Designing a minibinder for an ACT domain-containing protein

The starting design is a 63-residue minibinder: QGVKVVVAPKGTSPELRRRLAEALRRILGEKSYVEIFQNEGGDNEDFFKELEKAFKEAAKKAQ

Its target is an ACT domain-containing protein from the Terrabacteria group: MVDERWVFVIKVHDKPGALTAIASVFSSRGVSVDTTLGSSAAGLLEAPSTIVLSFHATERKKETLLRTLARLQQVVQVEAYPYTARELRSIAIVRVSPDEKMADLPREVHTEIISESGDSKTVLLTGATRAVDRAVHSLQERGTLKDVVSAVMAV

Computed backbone of the complex, before any changes:
Amino acid sequence: MVDERWVFVIKVHDKPGALTAIASVFSSRGVSVDTTLGSSAAGLLEAPSTIVLSFHATERKKETLLRTLARLQQVVQVEAYPYTARELRSIAIVRVSPDEKMADLPREVHTEIISESGDSKTVLLTGATRAVDRAVHSLQERGTLKDVVSAVMAV
Amino acid sequence: QGVKVVVAPKGTSPELRRRLAEALRRILGEKSYVEIFQNEGGDNEDFFKELEKAFKEAAKKAQ
């Protein structure tokens, strides 16, 4: 069994303890969460109504997590996606060497230079999760990648 | 529009987090309040505590 990367989109009730309950499910199974994105409904809520999170697990453990989360009183719905699903998009900000050329990055990645200085260039990357990953990996292999931050969204 | 918060792994510079928030706001609609936080501890509880804290702070700013 091989670990794969998964993304869960979790809708939660407006009830106390939703975040704690979700965290406990992942921790009790020994699965580390990579990132989270929380969204509230329209208006100014103090707690999220939707949580998008990513993690690595075997397919079997992913199914166990999915079933367990779906049973929580605080959870309305859980949708599971493989990291490579077409419903998912990555957005990344990278800081690279000032002489780096964008021409060799994958064509399916949208690139936008958002600032430049004498010692670096800051670039926005958007696209399919694999395409953005390949672009960042290419920058790392060239030795020009100085910093990176990214998020994954379901669209 | 609502509040959107991303909690990212440790090590992300403040400038990059700000740029990511700006980019996400463009993509998700400019009326969305978006912030990116770095998880200082690295475990699941820390990720979810940072998320909860961010939503509480956003509610205070909205008063």

Nothing here is measured; every structure and every effect is predicted.

The binder's first strand pairs with a target strand, with V3, V5 and V7 making backbone hydrogen bonds to target S40, G38 and T36. Its first helix lays L16, L20 and L24 across a hydrophobic surface that includes target I91, I93, V149 and M153. Its second helix sets F47 against target V33, F48 against target L19 and I22, and F55 between target G38 and P48.

Each variant is built on and compared with the reference, the best design so far, beginning with this one. Mutations always refer to the binder.

1. Q: What is the verdict on G2Q/V5H/F55N? A: Strongly detrimental, by prediction. In the reference, G2 only grazes the target, V5 pairs with target G38, and F55 covers target G38, S39 and P48. The variant has no reliably modelled pose, so contacts cannot show which mutation matters. It is dropped.

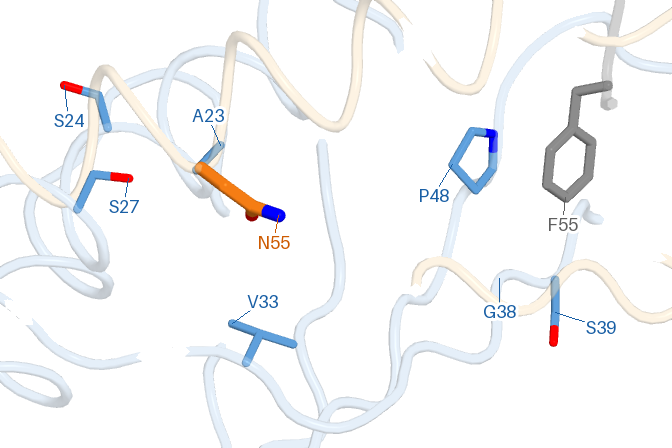
F55N, overlaid on the earlier pose near target G38, S39 and P48, with the old side chain gray, the new one orange and target residues blue. Each close-up shows one of several predicted models, with close polar atoms joined by dashes; the text goes by what most predictions agree on, which may be fewer bonds.

2. Q: Would T12S/R19L/F55R make a stronger or a weaker candidate? A: Neither; it is predicted to be about equivalent. Loop residue 12 still touches target V149, while helix residue 19 keeps target I93 but loses I114. R55 trades aromatic packing for a salt bridge to target D14 and a hydrogen bond to target S49, which may compensate for the missing ring. The reference stays.

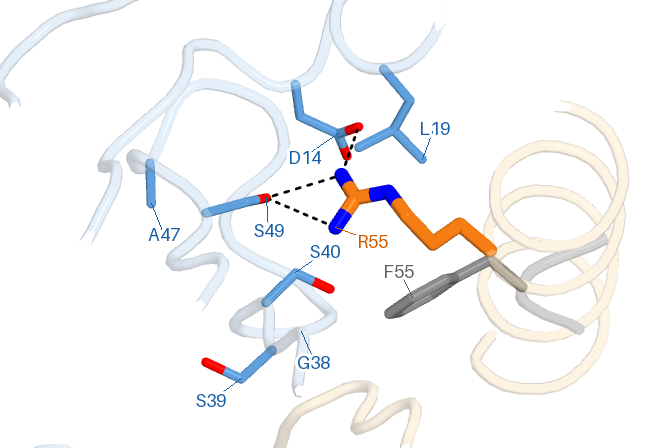
F55R among target D14, G38, S39 and S49.

3. Q: Consider F55E. Does it raise, lower or preserve binding? A: It lowers predicted binding. The ring that lay on the target's strand and neighbouring loop is gone, and no dependable pose emerges. A carboxylate plausibly replaces that packing poorly and, unlike arginine, would be repelled by target D14 and E46. F55 stays.

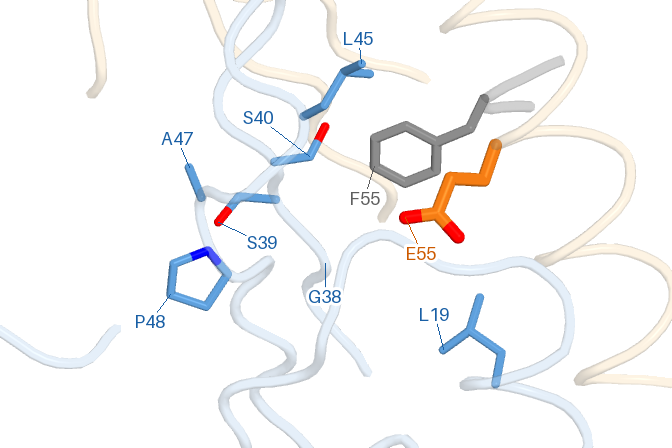
F55E beside target G38, S39, A47 and P48.

4. Q: Plainly, does K4Y help or harm? A: It is predicted to help. On the first strand, K4 only skims target L37, G38 and S39, whereas Y4 rests against S39. Tyrosine suits strands, and its broad ring probably adds side-chain packing to the backbone pairing. This variant becomes the reference.

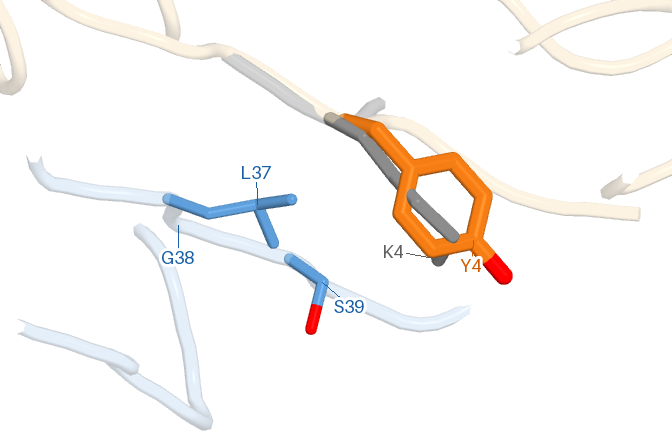
K4Y alongside target L37, G38 and S39.

5. Q: What is the verdict on A8S/T12S/L16T? A: Beneficial, in the model. Strand residue 8 remains marginal to the interface, and loop residue 12 eases off target V149. In the first helix, T16 gives up leucine's contact with target V148, keeps I93 and V149, and adds a hydrogen bond to D147. Binder S13 gains a backbone hydrogen bond to that same aspartate, and Y4 reaches target L37. Threonine may suit this border between oily and charged surface, though its effect is not isolated. All three mutations carry forward.

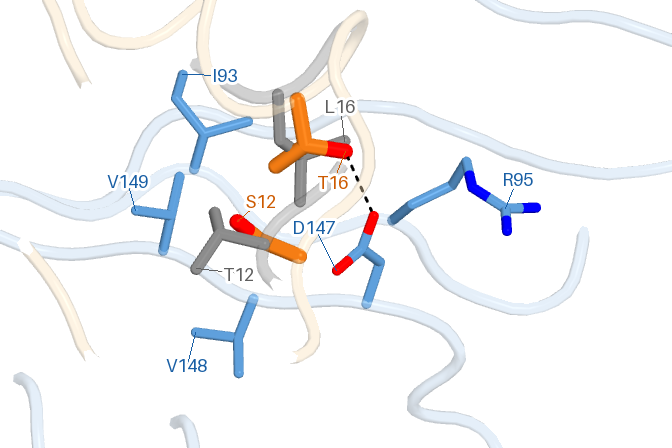
L16T and T12S near target I93, D147, V148 and V149.

6. Q: Is V3Q/A23M/A59W a stronger or a weaker candidate? A: Much weaker, the prediction suggests. Q3 keeps the backbone bond to target S40. On the helices, M23 adds target I114 to L124, and W59 adds target L44 and L45 to E46. However, binder E45 loses its hydrogen bond to target S27, and F55 leaves target S40. Extra bulk may disturb the second helix, but the contacts do not fully explain so large a decline. The reference stands.

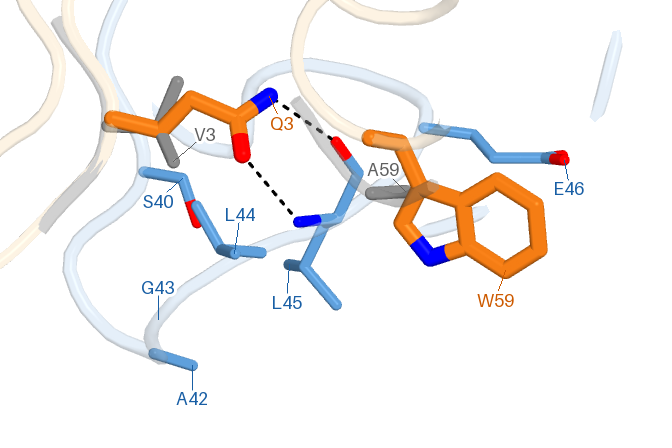
V3Q and A59W with target S40, L44, L45 and E46.

7. Q: Consider Y4P/F48S. Does binding rise, fall or hold? A: Predicted binding falls sharply. P4 loses tyrosine's contacts with target L37 and S39. F48 nestles among target L19, I22, A23, V33 and L53, but S48 reaches only L19. The binder shifts, and V3 and V5 lose their strand pairing. Proline likely distorts the strand while serine leaves a hydrophobic patch uncovered. Neither is kept.

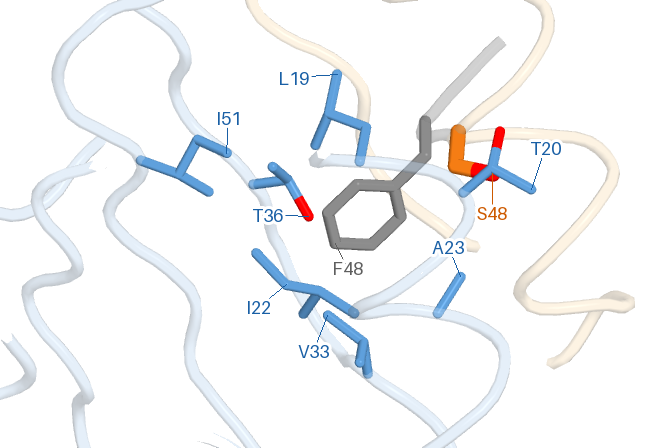
F48S facing target L19, I22, A23 and V33.

8. Q: What is the verdict on V7Q/S32A/F55R? A: Strongly detrimental, as computed. Q7 touches target V149 instead of pairing with target T36. Binder V3 and V5 also lose their backbone bonds, while Y4 pairs with target G38, suggesting a slipped strand. Binder loop residue 32 has no lasting contact either way, and R55 again swaps packing for a salt bridge to target D14. Since variant 2 tolerates F55R, V7Q is a reasonable but unproven suspect. The variant is discarded.

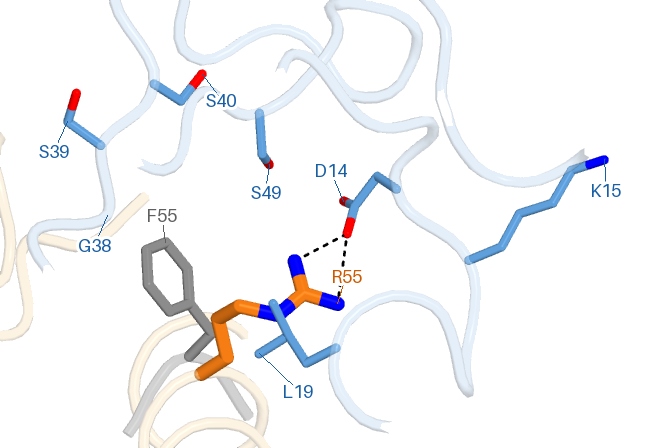
F55R near target D14, K15, G38 and S49.

9. Q: Would L20A be a stronger or a weaker candidate? A: Far weaker, by prediction. From the first helix, L20 spans target I91, I93, V149 and S150; alanine reaches only I93 and V149. Binder T16 loses packing too, and new contacts from R19 and I27 do not make up the difference. Leucine's bulk appears to anchor this helix on the target's sheet, and L20 stays.

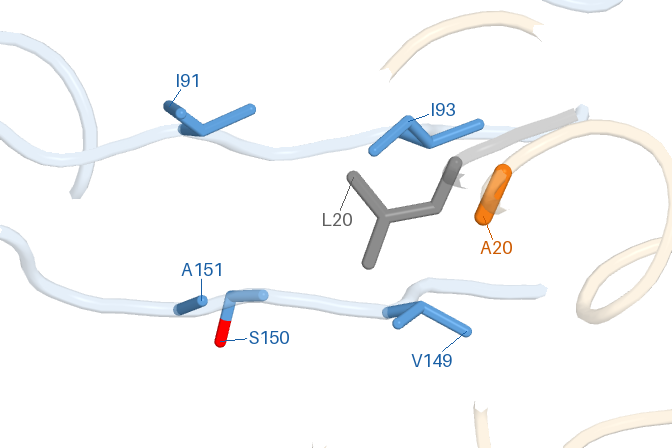
L20A over target I91, I93, V149 and S150.

10. Q: Simply put, does K10Y/F47H help or harm? A: It helps modelled binding. Loop residue K10 has no settled contact, whereas Y10 lies against target D34 and hydrogen-bonds to it. In the second helix, H47 keeps phenylalanine's contact with target V33, packs against T36, and hydrogen-bonds to T36 and the D34 backbone. Binder I27 loses target I91. Rings with polar groups seem to suit this polar stretch, though either mutation could supply the gain. Both join the reference.

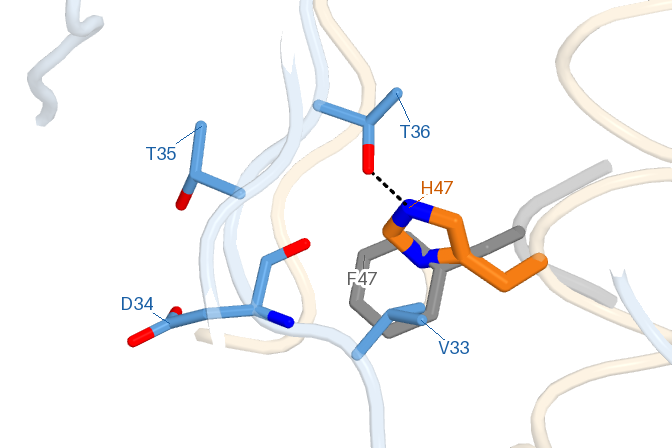
F47H beside target V33, D34, T35 and T36.

11. Q: Consider V6A. Does it raise, lower or preserve binding? A: It greatly lowers predicted binding. V6, on the first strand, bridges target L37 and A151, while alanine merely brushes T36 and L37. Binder Y4, Y10 and H47 also lose interactions. Valine's branched side chain probably fills the space between target strands and steadies its neighbours. V6 is retained.

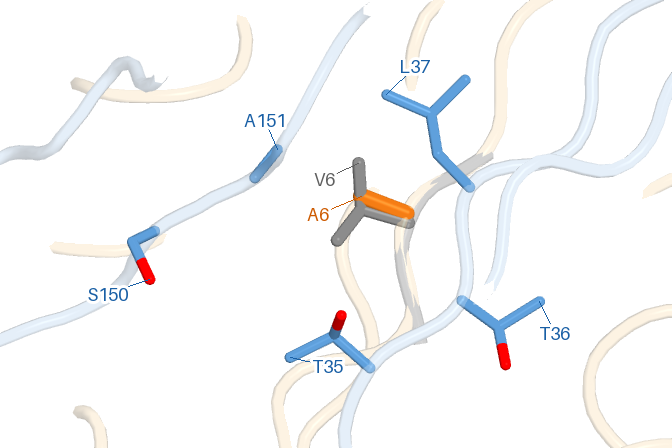
V6A among target T36, L37 and A151.

12. Q: Does V7Q/G11Y/F55V help or harm? A: It is predicted to do considerable harm. This time Q7 keeps its backbone pairing with target T36 and adds a hydrogen bond there. Loop residue 11 stays at the fringe, by target D147. V55 loses the ring's hold on target G38, S39, A47 and P48, and Y10 loses its bond to target D34. Valine may be too short for position 55, although the other mutations could contribute. The reference is unchanged.

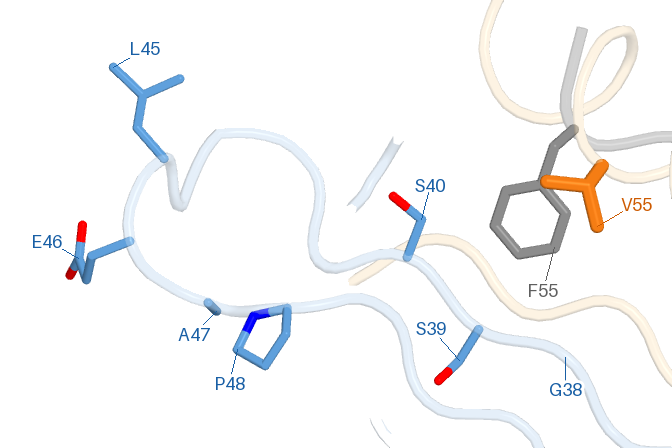
F55V near target G38, S39, A47 and P48.

13. Q: What is the verdict on Q1M/V6A? A: Strongly detrimental, in the model. The binder's first residue goes from grazing target A42 to having no lasting contact. A6 touches target L37 here but misses A151, and Y10 loses its bond to target D34. Given variant 11, V6A alone could account for the result. Neither mutation is kept.

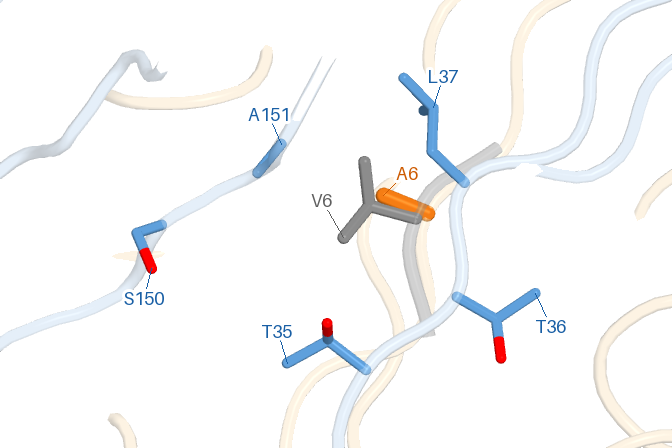
V6A with target T35, L37, S150 and A151.

14. Q: Would Y10K/T16L/R19Q be a stronger or a weaker candidate? A: Weaker, as computed. Restoring K10 removes the contact with target D34, and restoring L16 regains target V148 but forfeits the hydrogen bond to D147. Q19 touches target I93 and I114 as arginine does. Binder S12 and I27 recover some packing, which apparently does not repay the lost polar interactions. The reference holds.

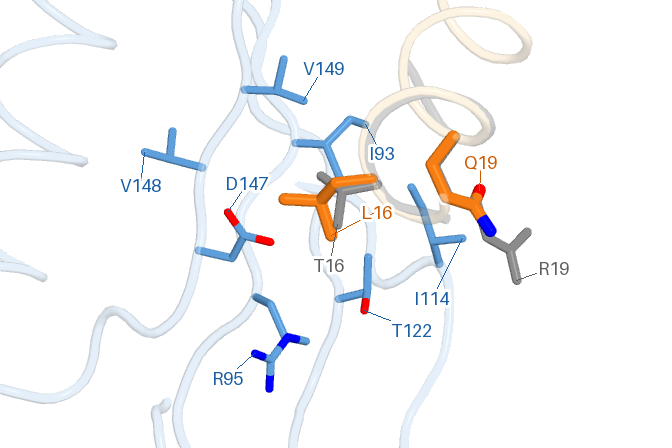
T16L and R19Q near target I93, I114, D147 and V148.

15. Q: Consider V6Y/Y10F/F55I. Does binding rise, fall or hold? A: It is expected to fall steeply. Y6 still contacts target L37 and A151, though its ring may crowd that space. F10, lacking tyrosine's hydroxyl, lets go of target D34. I55 keeps target G38 and P48 but loses S39 and A47. Any of these could contribute, and none carries forward.

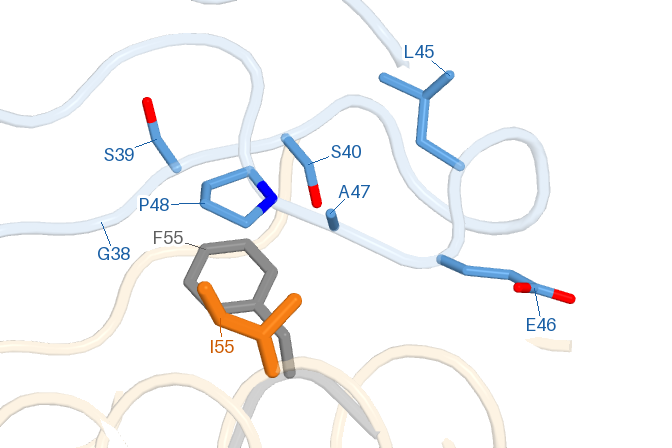
F55I beside target G38, S39, A47 and P48.

16. Q: Plainly, does Y4P/V5L/I36A help or harm? A: It harms predicted binding severely. P4 loses target L37 and S39, and L5 no longer pairs with target G38. The binder moves, breaking the backbone bonds of V3 and V7, while residue 36 on its second strand goes from skimming target V149 to resting on target L37. As in variant 7, binder Y33 pairs with target S40 instead, which points to the shared proline as a likely cause. The reference remains.

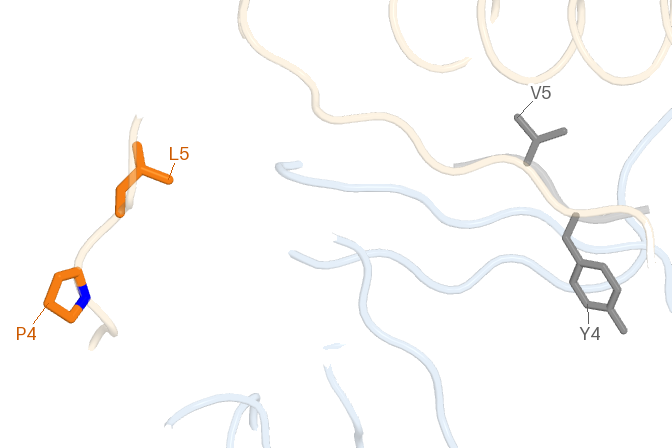
Y4P and V5L, with the old binder laid onto the new pose.

The best design overall is variant 10, which carries K4Y/A8S/K10Y/T12S/L16T/F47H. It has a confidently modelled interface and is predicted to be a far better candidate than the start.

Its sequence is: QGVYVVVSPYGSSPETRRRLAEALRRILGEKSYVEIFQNEGGDNEDHFKELEKAFKEAAKKAQ

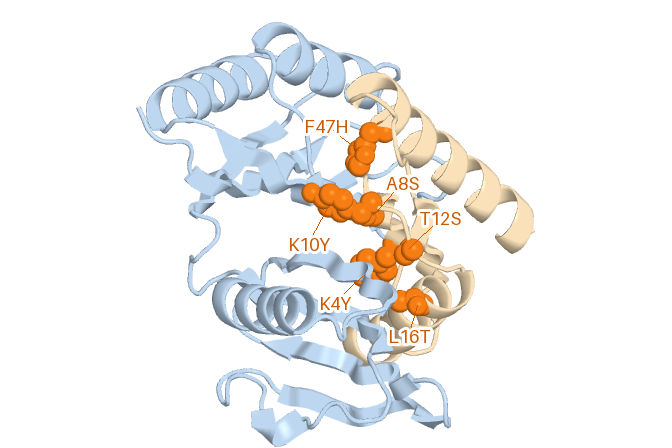
The final complex, with the target pale blue, the binder pale orange and side chains that differ from the start as orange spheres.

What does this target want from a binder? The predictions favor a first strand that pairs through positions 3, 5 and 7, with tyrosine at 4 and valine at 6 bridging target L37 and A151. They favor substantial hydrophobic side chains on the helices: L20 on the target's sheet, F55 by target G38 and P48, and probably F48 by target L19 and I22. At the polar margins, they favor designs with hydrogen-bonding partners, namely T16 for target D147, Y10 for target D34 and H47 for target T36, although each arrives alongside other mutations.

The predictions argue against alanine at 6 or 20 and glutamate at 55. On the evidence of combined mutations, they also discourage proline at 4, serine at 48 and smaller side chains at 55, where arginine is tolerated in one setting. Added bulk is no sure gain, even when it touches more of the target.